Nanobody design against UPF0235 protein E2O90_11730

The target was the UPF0235 protein E2O90_11730 from Alphaproteobacteria, possibly a single domain of it, and the binder was a 115-residue nanobody.

Target sequence: MAPPRSVSVSARVTGDGKCVLVPVRLTPKAGRNRIVGVRADADGTRRLAVSVTAVAEDGKANGALIALLAKTWKLPKSAIAITAGAKARSKTVRVAGDPAQILQRVHRHGCQA

Starting nanobody: QVQLQESGGGLVQAGGSLRLSCAASGSYFSFVIYTWYRQAPGKQREWVATMIPSGESFYASSVEGRFTLSRDNAKNTVYLQMNSLKPEDTAVYYCNLVKHITPYWGQGTQVTVSS

The site combined a helical stretch of the target, from P99 to R108, with loop residues including S8, V13, G15, K74 and D98. Nanobody positions are numbered sequentially, not by an antibody scheme. All structures and effects described here are model predictions, and none has been checked by experiment. Each variant carried mutations in the nanobody and was compared with the baseline, the best design up to that point.

1. F58V and I101V were made together. In CDR2, F58 had rested against target L103 and H107, while I101 in CDR3 only grazed target R108. Predicted binding was reduced. V58 touched target V13 and L103 but not H107, and V101 still grazed R108. The shorter side chain at 58 probably covered too little of the helix.

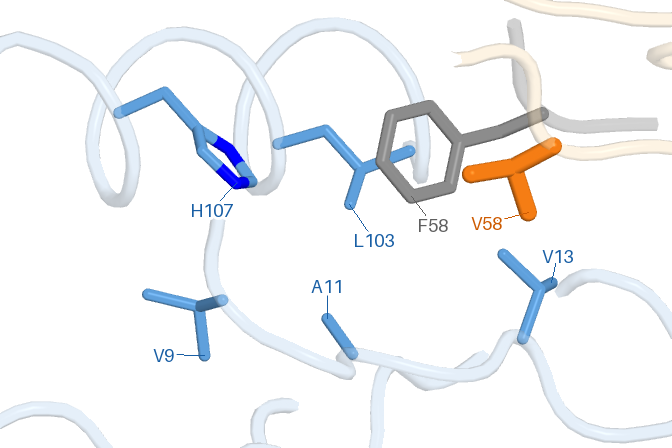
F58V near target V13, L103 and H107, with the old side chain gray, the new one orange and target residues blue. Each close-up shows one of several predicted models, with close polar atoms joined by dashes; the description keeps to bonds found in a majority of the models.

2. This variant combined I33V, T50D, F58I and I101G. I33 in CDR1 had lain against target Q104 and F58 against L103 and H107; T50 in CDR2 had brushed A100 and L103, and I101 had brushed R108. The result was a large predicted loss. No reliable pose emerged, though a charge beside nonpolar residues and removal of the ring at 58 were plausible causes.

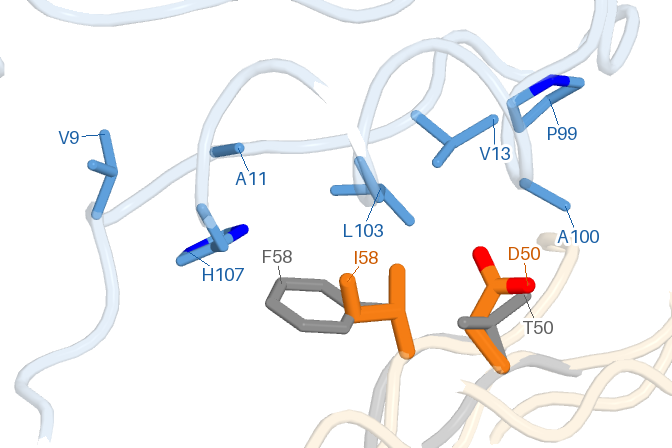
T50D and F58I laid onto the earlier pose, near target V13, A100, L103 and H107.

3. H100W enlarged a CDR3 residue that had made only glancing contact with target Q104 and R108. Predicted binding was essentially unchanged. W100 hydrogen-bonded to Q104 through its backbone, so the bigger ring apparently added little.

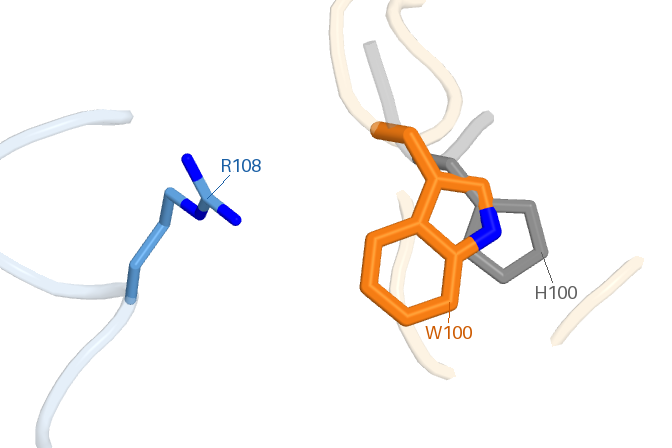
H100W beside target R108.

4. I101L rearranged the side chain that had skimmed target R108. It scored level with the baseline. The pose shifted and L101 settled against target Q104 and R105. Gains elsewhere, such as binder F31 meeting target C111, may have been offset by losses, including that of binder F58 against target L103.

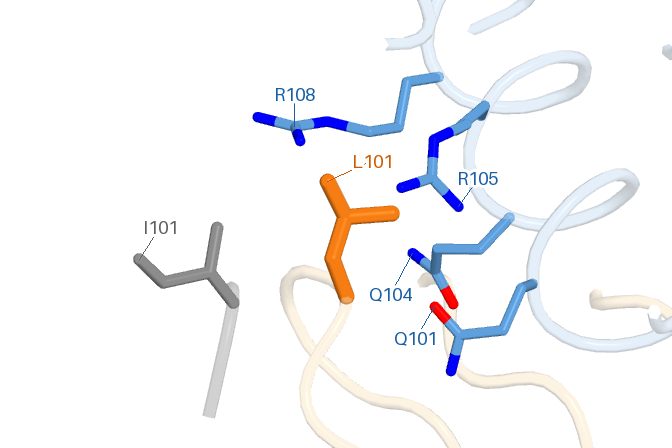
I101L among target Q101, Q104, R105 and R108.

5. V98L lengthened a CDR3 residue that had leaned on target Q104. Computed binding went up, and this became the baseline. L98 reached both Q101 and Q104 of the target, and the backbone of binder H100 gained a hydrogen bond to Q104. The extra carbon likely let leucine lie along both glutamine side chains.

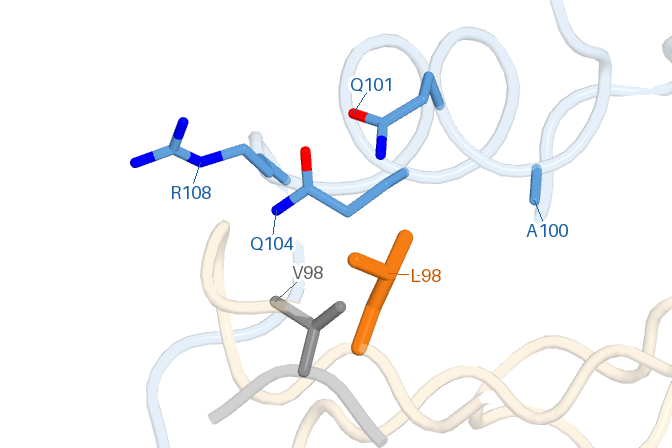
V98L with target A100, Q101, Q104 and R108.

6. S30G, I33F, T50E and F58I came next. S30 had no lasting contact, I33 had touched target Q104, T50 had touched L103, and F58 now lay against V13 and L103. The variant scored far below the baseline, and the model could not place it with confidence. As in variant 2, an acid at 50 accompanied isoleucine at 58, so their effects could not be separated.

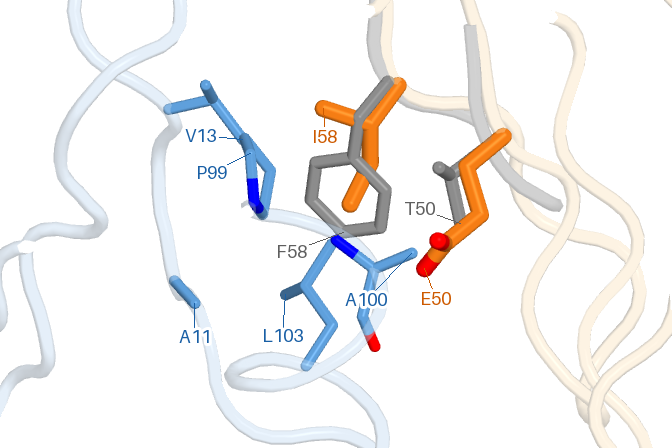
F58I and T50E laid onto the earlier pose, near target V13, A100 and L103.

7. This variant carried S30G, F31M, S54N and F58P. S30 had been free of the target, F31 had met its C111, S54 had grazed S8, and F58 had covered V13 and L103. The set was predicted to impair binding. G30 stayed free, M31 and N54 made only marginal contacts, and P58 kept V13 alone. Binder E56 also lost its hydrogen bond to target S8 and salt bridge to R46. Reduced coverage at 31 and 58 may have contributed.

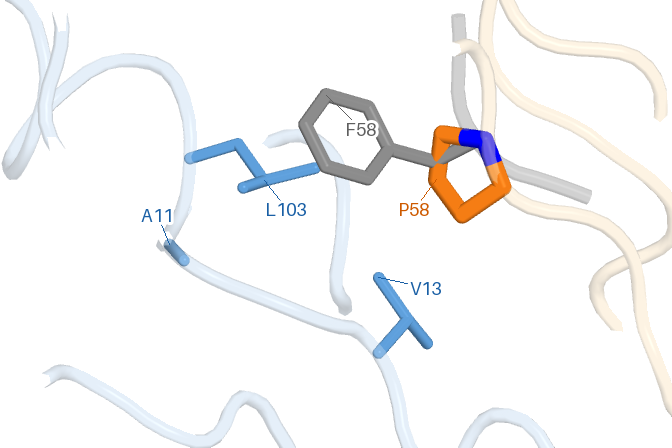
F58P near target A11, V13 and L103.

8. F58Y added a hydroxyl to the ring lying on target V13 and L103, and P103R replaced a CDR3 proline with no steady contact. The pair gave a predicted gain and was carried forward. In a shifted pose, Y58 kept its nonpolar contacts and hydrogen-bonded to target H107, while binder R103 formed a salt bridge with target D98. Either new bond could have outweighed the packing lost at binder T35, Y37 and T50.

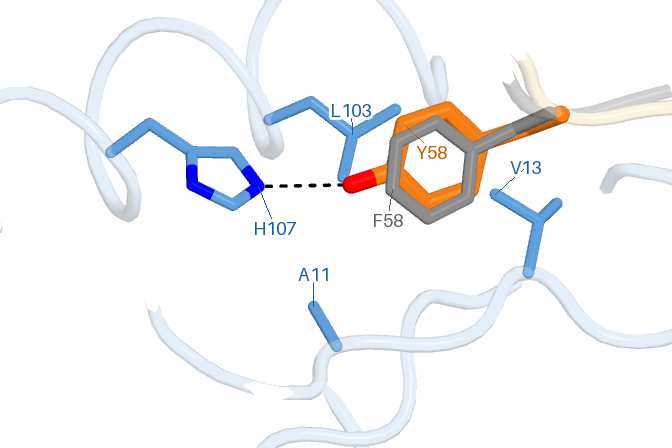
F58Y with target A11, V13, L103 and H107.

9. E56I removed a CDR2 charge that by now only brushed target S8 and H107. Computed binding hardly moved. I56 just reached S8, suggesting that this position contributed little in the current pose.

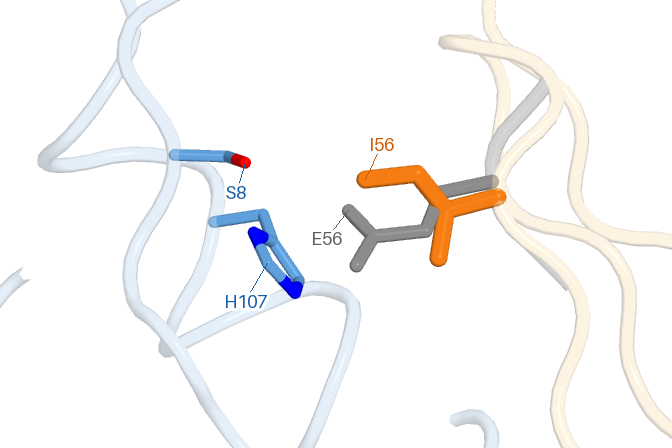
E56I near target S8 and H107.

10. I33T, I52L, E56I and I101D were introduced together. I33 had contacted target A100 and Q104, I52 had contacted L103 and H107, E56 had skimmed S8 and H107, and I101 had no stable partner. Predicted binding was improved, making this the new baseline. T33 hydrogen-bonded to target Q104, L52 added Q104 to its contacts, and D101 formed salt bridges with target K74 and R105; I56 remained peripheral. Pairing polar groups with polar partners probably helped, although no single mutation could be credited.

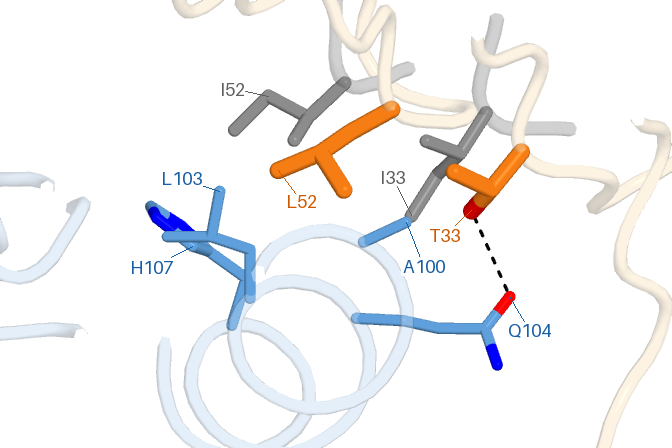
I52L and I33T against target A100, L103, Q104 and H107.

11. The mutations were T33G, Y58H, L98K and R103N. T33 had hydrogen-bonded to target Q104, Y58 had spanned V13, L103 and H107, L98 had lain along Q101 and Q104, and R103 had paired with D98. Computed binding went down. G33 lost the hydrogen bond, H58 touched only target L103, and N103 had no steady partner. K98 took over the bridge to target D98, which apparently did not compensate.

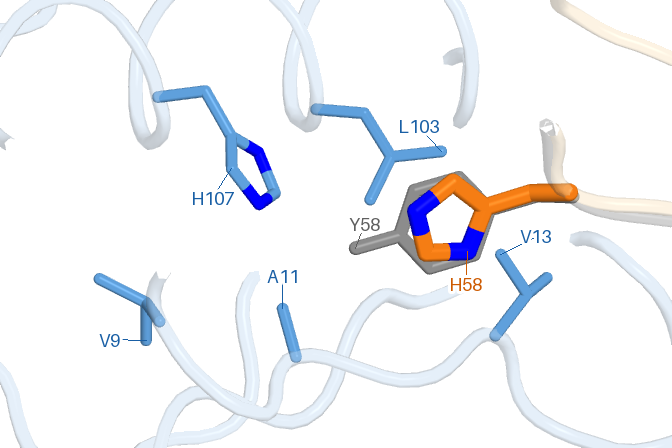
Y58H near target V13, L103 and H107.

12. L52V, Y58Q, L98F and R103K were combined. L52 had touched target L103, Q104 and H107; Y58, V13, L103 and H107; L98, Q101 and Q104; and R103, D98. Predicted binding was sharply reduced. F98 and K103 kept their partners, but V52 lost Q104, and Q58 left the helix to hydrogen-bond with the backbone of target A11 and V13. Binder H100 also lost its bond to Q104. A looser hold on the helix was a likely explanation.

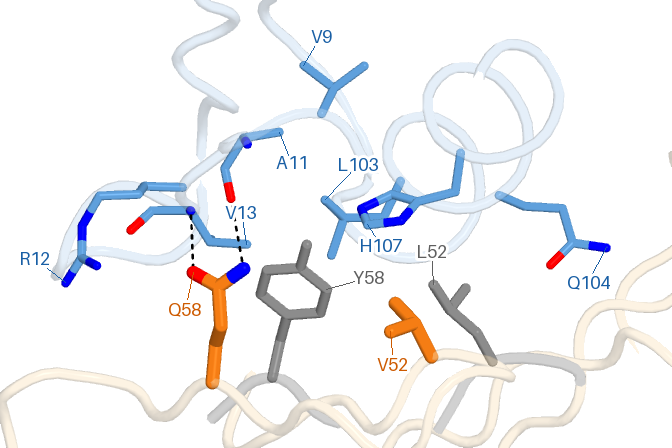
Y58Q and L52V with target A11, R12, V13, L103, Q104 and H107.

13. T33I restored the original residue where threonine had bonded to target Q104, and Y58L replaced the ring spanning V13, L103 and H107. This scored well below the baseline. I33 touched Q104 without a hydrogen bond, and L58 retained only L103. Nonpolar contact alone seemed a poor substitute, though the two mutations' shares were unresolved.

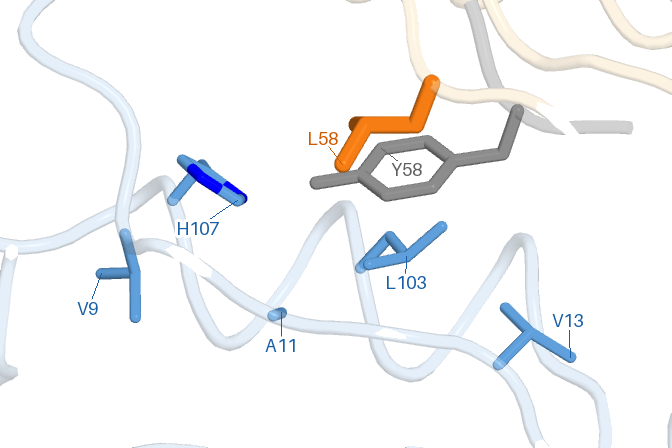
Y58L near target V13, L103 and H107.

14. H100G removed the side chain of a residue whose backbone bonded to target Q104. Predicted binding was about the same. G100 kept that bond, which fitted the tryptophan result: the main chain seemed to do the work here.

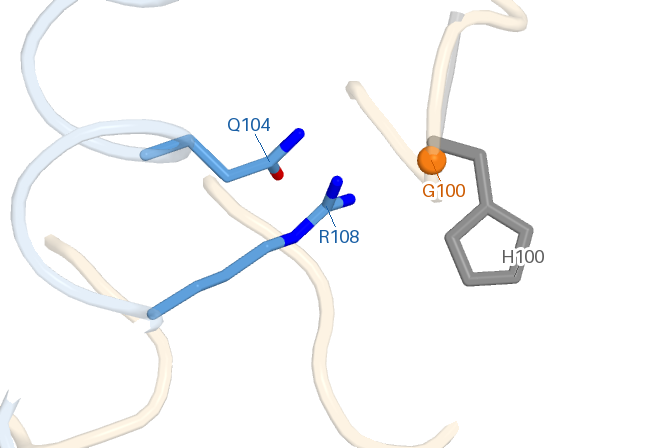
H100G beside target Q104 and R108.

15. Y34N was paired with H100G. Y34 in CDR1 had no persistent target contact, and H100 had its backbone bond to target Q104. There was neither a predicted gain nor a loss. N34 stayed out of the interface and G100 held the bond, so neither original ring appeared necessary for predicted binding.

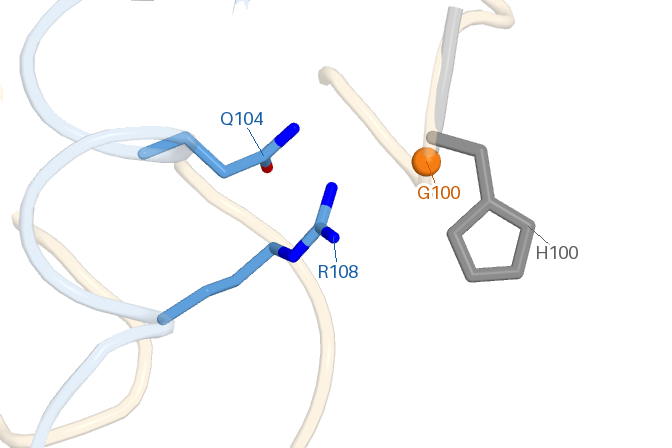
H100G in the double mutant, with target Q104 and R108.

16. Y58M alone replaced the tyrosine that covered target V13, L103 and H107 and hydrogen-bonded to H107. Computed binding fell steeply. M58 touched only L103, and binder S61 lost its bond to the backbone of target G15. This isolated change suggested that a flexible nonpolar chain could not match tyrosine's breadth and hydroxyl.

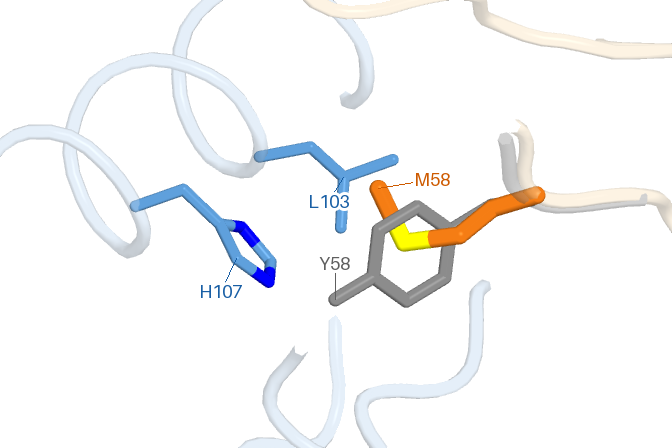
Y58M near target L103 and H107, with the old binder laid onto the new pose.

17. T35D and L98M changed a CDR1 threonine resting on target A100 and the leucine along Q101 and Q104. They were predicted to impair binding severely. D35 still met A100, and M98 touched all of these residues, but binder T50, L52 and Y58 lost contact with target A100, L103 and V13, respectively. Burying a carboxylate against alanine may have been costly, although methionine was not tested alone.

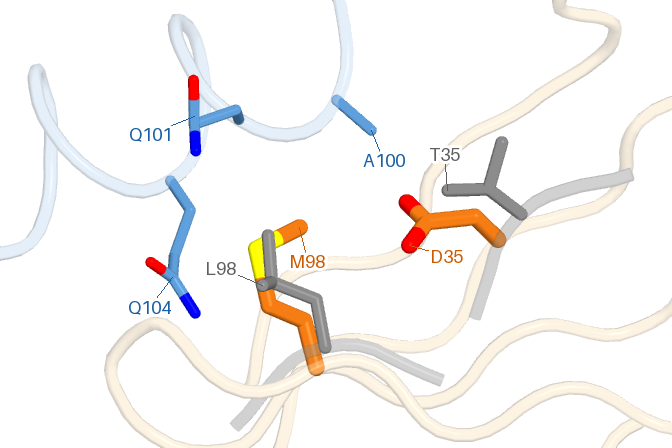
L98M and T35D with target A100, Q101 and Q104.

The best design overall was variant 10, which carried I33T, I52L, E56I, F58Y, V98L, I101D and P103R. It scored far above the start in predicted binding, with a confidently modelled interface.

Final nanobody: QVQLQESGGGLVQAGGSLRLSCAASGSYFSFVTYTWYRQAPGKQREWVATMLPSGISYYASSVEGRFTLSRDNAKNTVYLQMNSLKPEDTAVYYCNLLKHDTRYWGQGTQVTVSS

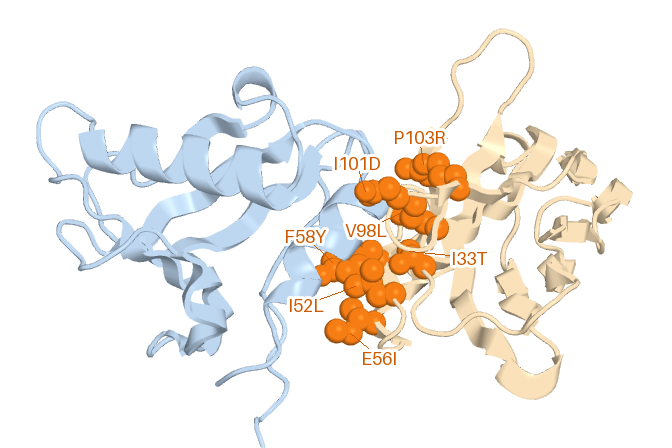
The final complex, with the target pale blue, the binder pale orange and side chains that differ from the start as orange spheres.

The predictions favored a binder that covered the target's nonpolar patch and paired with the polar groups around it. The clearest preference was tyrosine at binder 58, bridging target V13, L103 and H107. Leucine at 98, along target Q101 and Q104, was the one isolated predicted gain. L52 against the helix, a small hydrogen-bonding T33 at target Q104, acidic D101 facing K74 and R105, and basic R103 facing D98 were favored only in combinations.

Binder T35 and T50 sat against target A100, while framework residues Y37, W47 and S61 held target D98, the V13 and P99 surface, and G15, respectively. Binder positions 34, 56 and 100 tolerated the substitutions tried. The predictions argued against replacing Y58 and, less certainly because other mutations came along, against acids at 35 or 50 and against giving up the hydrogen bond from T33.